Engineering a nanobody against a fungal carrier domain

The target is the carrier domain of D-lysergyl-peptide-synthetase subunit 2 from Epichloe festucae var. lolii. The site is a largely helical surface with an adjoining loop, where hydrophobic side chains lie among polar and acidic ones.

Target sequence: APQTTTEKLLQQYFARVLNIPVEQVGADDHFFQRGGDSLTAMKLVAMARKDKHKLTVQDIFDSPRLSALACVVRSGK

Starting nanobody sequence: QVQLVESGGGLVQAGGSLRLACIASGRTSSTSDMAWFRQAPGKEREFVAAIFWVLDFTYYGESVKGRFTISRDNAKNTVYLQMNRLKPEDTAVYFCAAGKLIFRGRGWQVEEGFWGQGTQVTVSS

Structure prediction before any mutation:
Amino acid sequence: APQTTTEKLLQQYFARVLNIPVEQVGADDHFFQRGGDSLTAMKLVAMARKDKHKLTVQDIFDSPRLSALACVVRSGK
Amino acid sequence: QVQLVESGGGLVQAGGSLRLACIASGRTSSTSDMAWFRQAPGKEREFVAAIFWVLDFTYYGESVKGRFTISRDNAKNTVYLQMNRLKPEDTAVYFCAAGKLIFRGRGWQVEEGFWGQGTQVTVSS
Repeated sequence: APQTTTEKLLQQYFARVLNIPVEQVGADDHFFQRGGDSLTAMKLVAMARKDKHKLTVQDIFDSPRLSALACVVRSGK
Repeated sequence: QVQLVESGGGLVQAGGSLRLACIASGRTSSTSDMAWFRQAPGKEREFVAAIFWVLDFTYYGESVKGRFTISRDNAKNTVYLQMNRLKPEDTAVYFCAAGKLIFRGRGWQVEEGFWGQGTQVTVSS
């Protein structure tokens, strides 16, 4: 289960863009294995940017597991 | 009906370069992803590179990242694979595919896709 603040944030993003109940999103979930694609990856990046987090589509492709992606997310300016 | 025809393969010495082309004919969706896969004798087909319909985002398999470049020329309905610093390990039949790229199991696959017949790339030591 997601434990850090960033993991819980990504849990909400995954749930929203993948249309899965938030409680069914685990820390080991692979974004693309759970049905993600390039379009939903872009939507996730847009949500993160609105919340002032730095995240790129490349980051999702390089680190598609929620826990690994959480390590990549930074507070942006 | 879509037909994909690969060209540009051949024999090249290690360290050399080749440029593959994949020409699409027929009706392609503007939302089709395009990709290159390769298959060496006795091995499973391996993802090489993709160009996604969303923003023409490109993505590369780890073994070719930094050496290969995928690009698209929509006016010619052609996708290219520029292969630099070739290694003997790059020897394979290279296939072009068009469709929706999905991730299943251990890698990228093309769902409901069209495939070319392949072009042989041989890199000698």

All structures and binding outcomes here are computed estimates, and none has been measured. Numbering runs sequentially along each chain rather than by an antibody scheme, and residues belong to the nanobody unless marked as the target's.

In the starting model, F52, F57 and Y59 of CDR2 and W108 of CDR3 gather around target F61. V54 and L55 lie against target M42, while F103 and W108 meet target F32. K100 forms a salt bridge with target D37, and framework residue K65 forms another with target D62. Each variant is made from, and compared with, the best design so far, called the parent sequence.

1. The variant with F57->N and W108->Y is predicted to bind worse. In the parent sequence, F57 rests on target V57, Q58 and F61, and W108 spans target F32 and F61. A small amide and a smaller ring probably cover this largely hydrophobic patch less well, and the variant has no reliable pose.

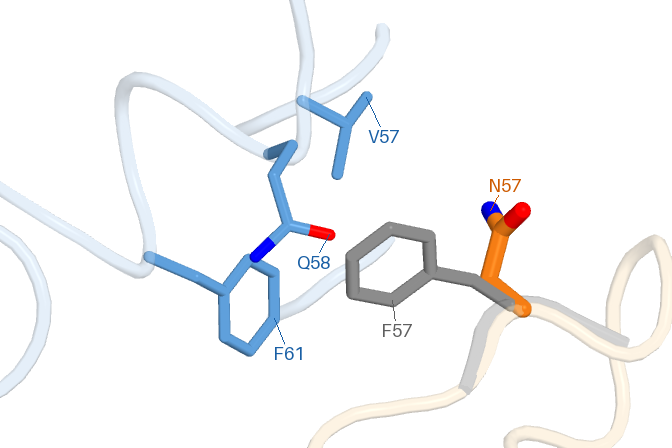
F57->N near target V57, Q58 and F61, overlaid on the parent pose, with the old side chain gray, the new one orange and target residues blue. Each close-up shows one of several predicted models, with close polar atoms joined by dashes; the text counts only contacts that most of the models share.

2. With F52->L and F103->Y, the nanobody is predicted to bind worse. Leucine removes a CDR2 ring that meets target S38 and F61, while tyrosine adds a hydroxyl to the CDR3 ring beside target H30 and F32. The model cannot place this variant with confidence, and either substitution could be responsible.

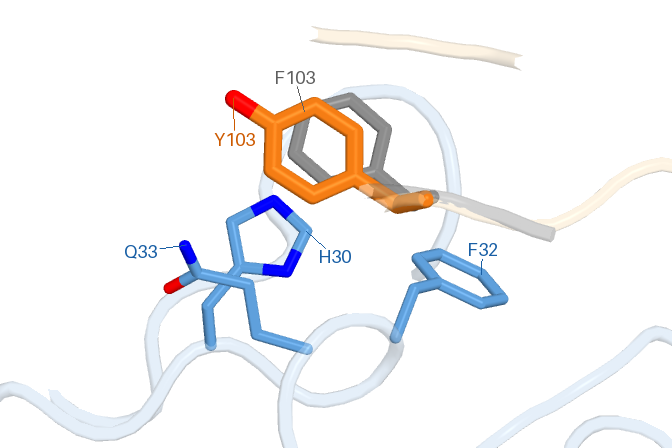
F103->Y beside target H30, F32 and Q33.

3. Combining F57->R and Y59->M gives a variant predicted to bind worse. Both original CDR2 rings contact target F61. Their flexible replacements, one of them charged, may offer it a poorer surface, although the pose is too uncertain to show new contacts.

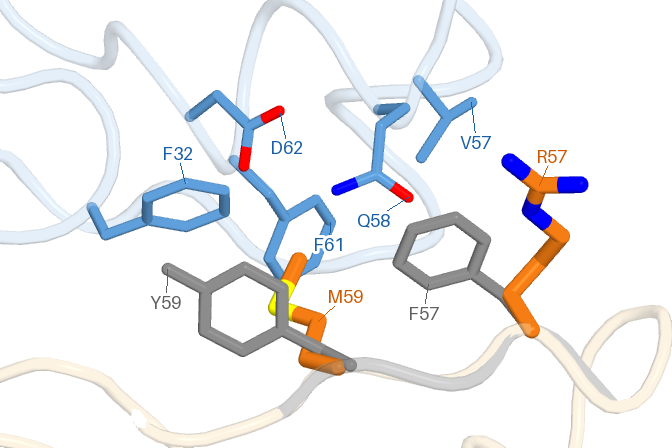
F57->R and Y59->M, overlaid on the parent pose, near target V57, Q58, F61 and D62.

4. A variant carrying V54->I, F57->R, Y59->D and G105->P is predicted to bind worse. V54 originally sits against target S38, L39 and M42, and G105 in CDR3 grazes target Q33. No dependable pose emerges. Exchanging two rings on target F61 for charged groups is a plausible cause, but added bulk at 54 or a stiffer CDR3 could contribute.

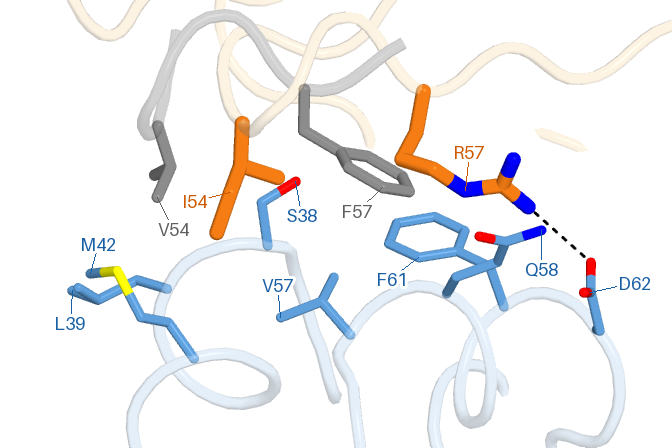
V54->I and F57->R with target S38, L39, M42, V57 and F61.

5. After F52->P, T58->D, Y59->R and F103->S, the nanobody is predicted to bind worse. T58 only brushes target Q58, but the other substitutions remove rings that meet target F61 or F32, and proline may also distort CDR2. The pose is unresolved, and the starting design remains the parent sequence.

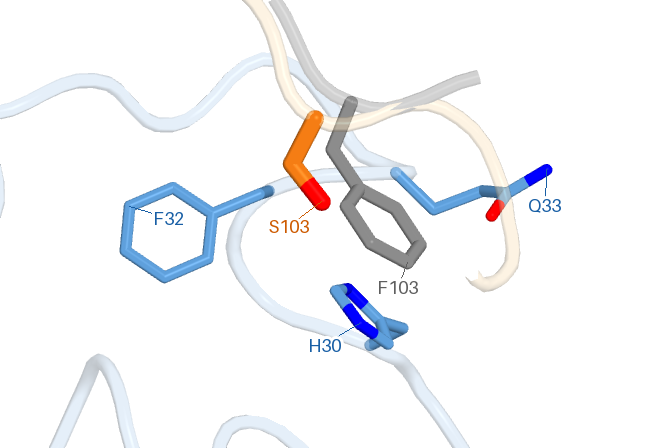
F103->S, overlaid on the parent pose, beside target H30, F32 and Q33.

6. The variant with D33->V and F52->M is predicted to bind far better. In CDR1, D33 has no stable contact, whereas V33 lightly touches target S38. The pose shifts, and M52 lies against target M42 and V57, where F52 met target S38 and F61. V54 loses its contacts, but L55 reaches target V57, the T58 backbone hydrogen-bonds to target Q58, and L101 makes a backbone-to-backbone hydrogen bond with target S38. A flexible methionine and the removal of a charge may together let the loops settle more favorably. This variant becomes the parent sequence.

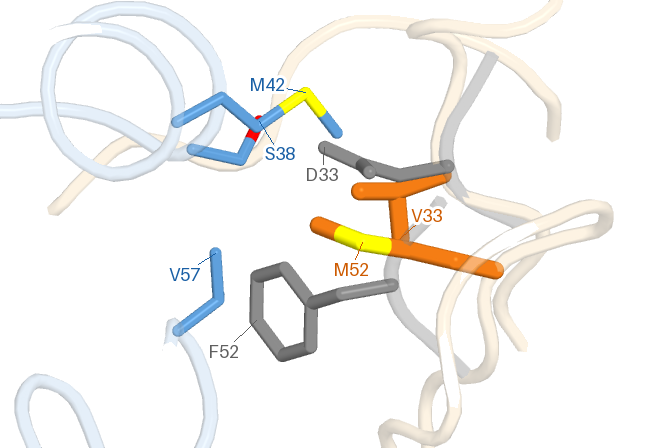
F52->M and D33->V near target S38, M42 and V57, with the old nanobody overlaid on the new pose.

7. Pairing T31->V with F57->T yields a variant predicted to bind far worse. In the parent sequence, T31 of CDR1 contacts target M42, and F57 still covers target V57, Q58 and F61. The variant cannot be placed reliably. Threonine is probably too short to stand in for the ring, though the CDR1 change may also matter.

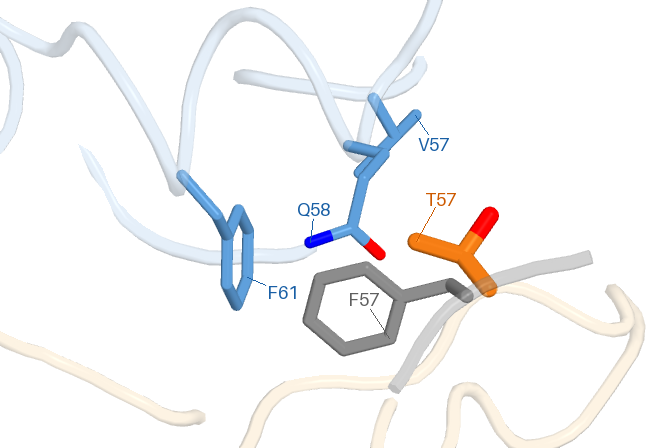
F57->T beside target V57, Q58 and F61.

8. With Y59->R and F103->W, the nanobody is predicted to bind worse. R59 keeps the tyrosine's contact with target F61, hydrogen-bonds to that residue's backbone and forms a salt bridge with target D62. However, W103 only skims target F32 and Q33, against which F103 packed, and L55 loses target V57. The new polar contacts may not repay the lost packing and the cost of desolvating charges.

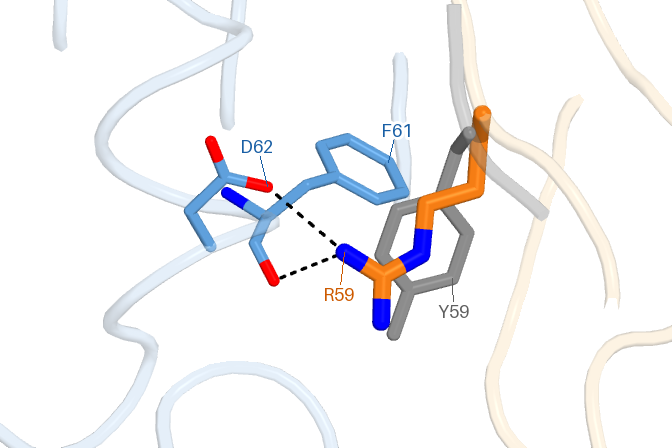
Y59->R beside target F61 and D62.

9. A variant carrying K100->H, F103->W, V110->I and E111->R, all in CDR3, is predicted to bind better. H100 retains contact with target L39 but gives up the lysine's packing and salt bridge with target D37. R111 now supplies that bridge from a position that had no stable contact. Meanwhile, S32 in CDR1 gains a hydrogen bond to target S38 and packs against target S38 and L39. W103 makes lighter contact than F103, and position 110 stays out of the interface. Reversing a negative charge near target D37 plausibly helps, but no substitution is isolated. All four enter the parent sequence.

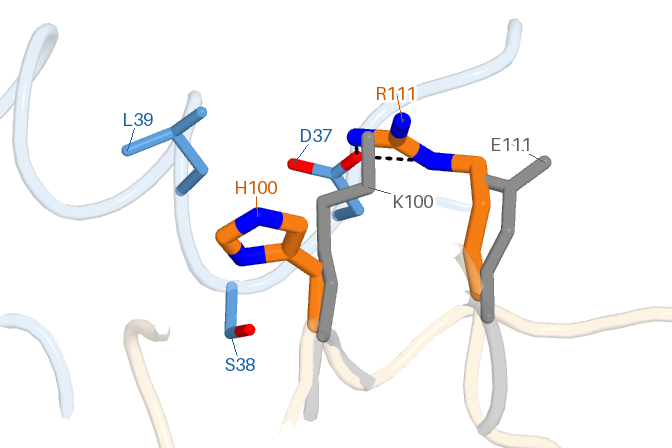
K100->H and E111->R with target D37, S38 and L39.

10. After S32->E and F57->T, the nanobody is predicted to bind far worse. The serine that hydrogen-bonds to target S38 becomes a longer, acidic residue, and the ring on target V57, Q58 and F61 disappears. Disturbing both regions may explain why no convincing pose is found.

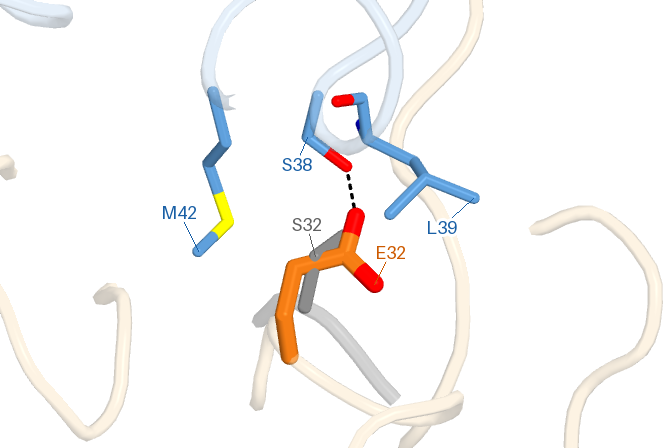
S32->E near target S38, L39 and M42.

11. The variant with L55->E and Q109->I is predicted to bind about as well as the parent sequence. In CDR2, E55 trades the leucine's contact with target M42 for a salt bridge to target R49 and packing against target V57. Position 109 has no stable contact in either form. The exchange appears roughly even, and neither substitution is carried forward from this variant.

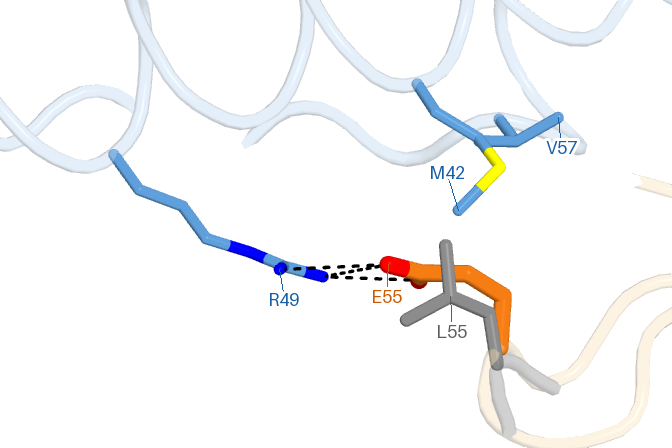
L55->E with target M42, R49 and V57.

12. Combining L55->E and I102->G gives a variant predicted to bind better. Here E55 loses target M42 without finding a steady partner, and G102 in CDR3 only grazes target G36 and D37, where isoleucine packed against the latter. R111 now packs against target D37 and hydrogen-bonds to the backbone of target G35, while S32 loses target L39. Removing the isoleucine side chain may make room for the arginine, though I102->G is not tested alone. Both substitutions join the parent sequence.

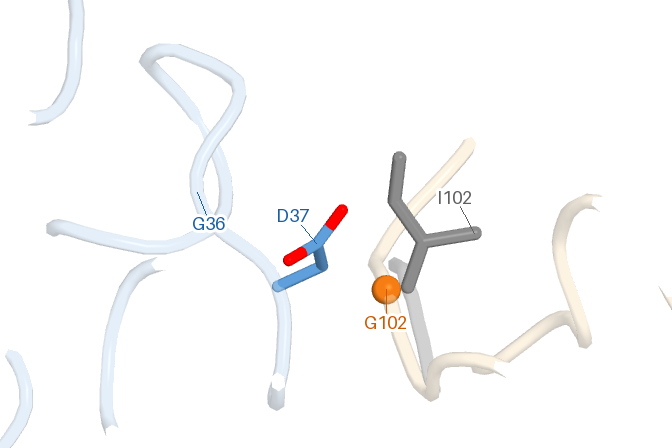
I102->G beside target G36 and D37.

13. With S32->K, Y59->L, G99->N and R111->V, the nanobody is predicted to bind far worse. K32 contacts target M42 instead of hydrogen-bonding to target S38, and V111 keeps none of the arginine's interactions with target G35 and D37. N99 in CDR3 loses a light touch on target S38, while L59 still meets target F61. The lost polar interactions are the likeliest explanation.

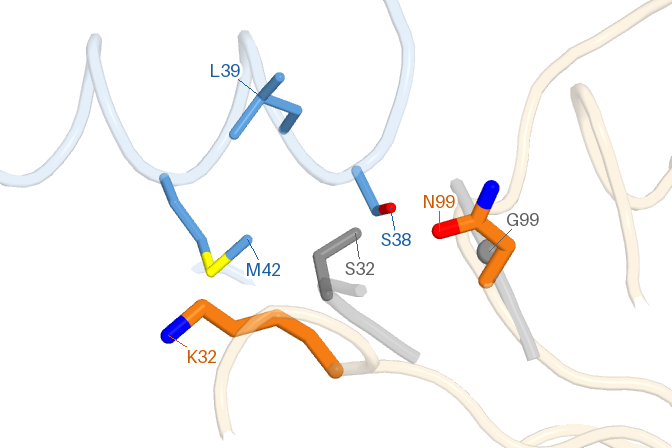
S32->K and G99->N near target S38, L39 and M42.

14. A variant carrying Y59->F, G99->L, H100->I and L101->F is predicted to bind far worse. In the parent sequence, G99 brushes target S38, H100 rests on target D37 and L39, and L101 bonds to target S38 through its backbone while sharing target F61 with Y59. The variant has no trustworthy pose. Extra bulk in this close-fitting stretch of CDR3 may hold its backbone away from the target.

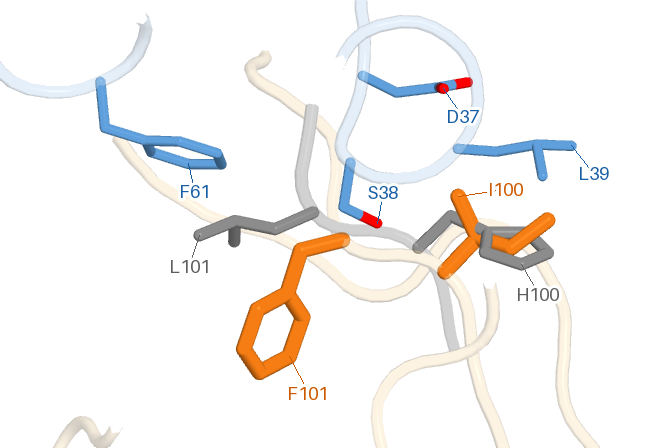
L101->F and H100->I with target D37, S38, L39 and F61.

15. Together, S32->G, D56->E, Y59->R and R111->T give a variant predicted to bind far worse. G32 loses the hydrogen bond and packing with target S38, and T111 retains only a glancing contact with target D37. Position 56 in CDR2 skims target Q58 either way. R59 again adds a salt bridge to target D62 and a hydrogen bond to the backbone of target F61, which apparently cannot offset the losses.

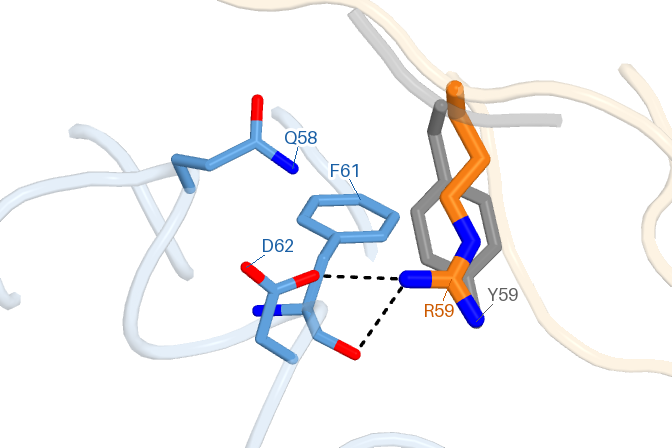
Y59->R with target Q58, F61 and D62.

16. After S32->H, F57->L, L101->D and W108->R, the nanobody is predicted to bind far worse. F57, L101 and W108 all contact target F61 in the parent sequence, and two of them become charged. Burying those charges would probably be costly, and histidine may crowd the serine's place beside target S38. The pose is too uncertain to confirm either idea.

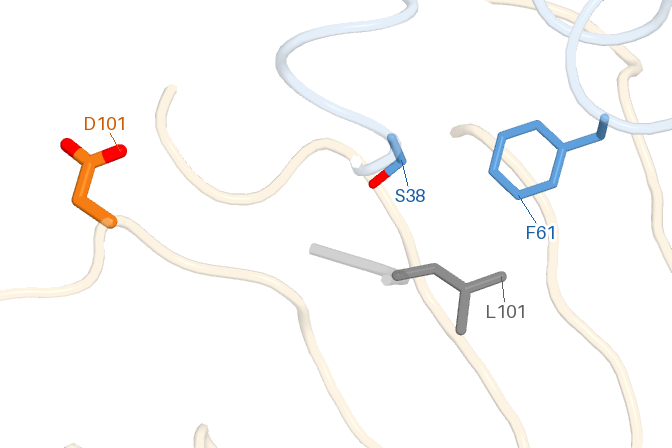
L101->D, overlaid on the parent pose, beside target S38 and F61.

17. The variant with S32->D, F57->L, Y59->T and G99->S is predicted to bind far worse. Two small residues next to target S38 grow, one gaining a negative charge, while two rings on target F61 give way to smaller side chains. No reliable pose results, perhaps because the first region is crowded and the second underfilled.

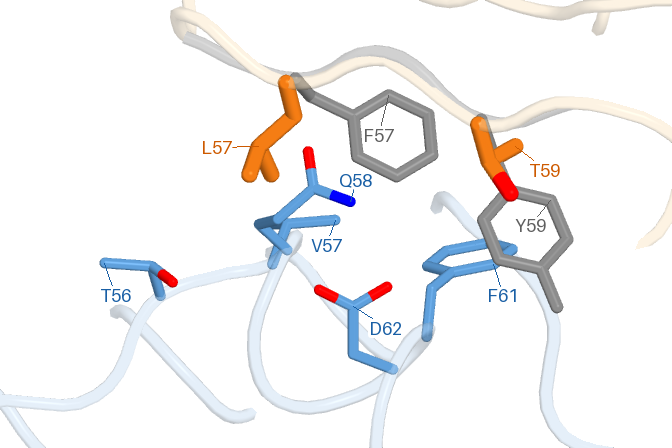
F57->L and Y59->T, overlaid on the parent pose, near target V57, Q58, F61 and D62.

The best design overall is variant 12, which carries D33->V, F52->M, L55->E, K100->H, I102->G, F103->W, V110->I and E111->R. It is predicted to bind far better than the starting nanobody, and its interface is modelled with confidence.

Final sequence: QVQLVESGGGLVQAGGSLRLACIASGRTSSTSVMAWFRQAPGKEREFVAAIMWVEDFTYYGESVKGRFTISRDNAKNTVYLQMNRLKPEDTAVYFCAAGHLGWRGRGWQIREGFWGQGTQVTVSS

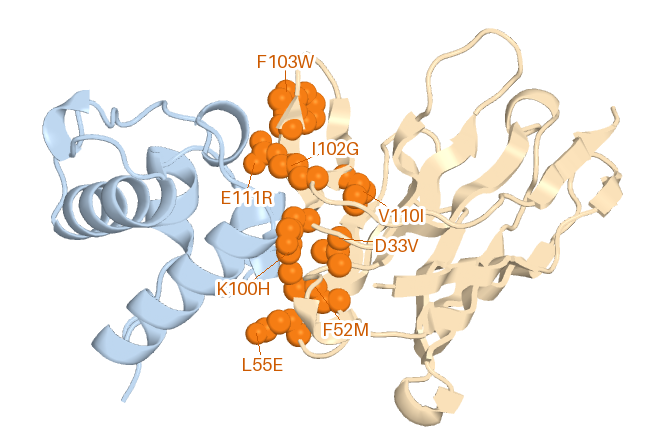
The final complex, with the target pale blue, the nanobody pale orange and side chains that differ from the start as orange spheres.

The predictions favor a binder that covers the target's hydrophobic patch with aromatic and aliphatic side chains. F57, Y59, L101 and W108 surround target F61, and W103 and W108 meet target F32. A flexible M52, introduced together with V33, reaches target S38, M42 and V57.

Around target G35 to L39, they favor a close polar fit: a small S32 hydrogen-bonded to target S38, H100 against target D37 and L39, and a long, positive R111 engaging target D37 and G35. Glycines at 99 and 102 appear to leave room for this arrangement. Backbone hydrogen bonds from L101 to target S38 and from T58 to target Q58 complete the interface.

Because every variant changes several residues, the cautions rest on recurring patterns. The predictions disfavor removing the rings at 57 and 59, placing charges against target F61, replacing S32, enlarging G99 or shortening R111. An added salt bridge to target D62 or R49 brings no predicted gain in the variants that form one, so it is a poor reason to give up existing packing or hydrogen bonds.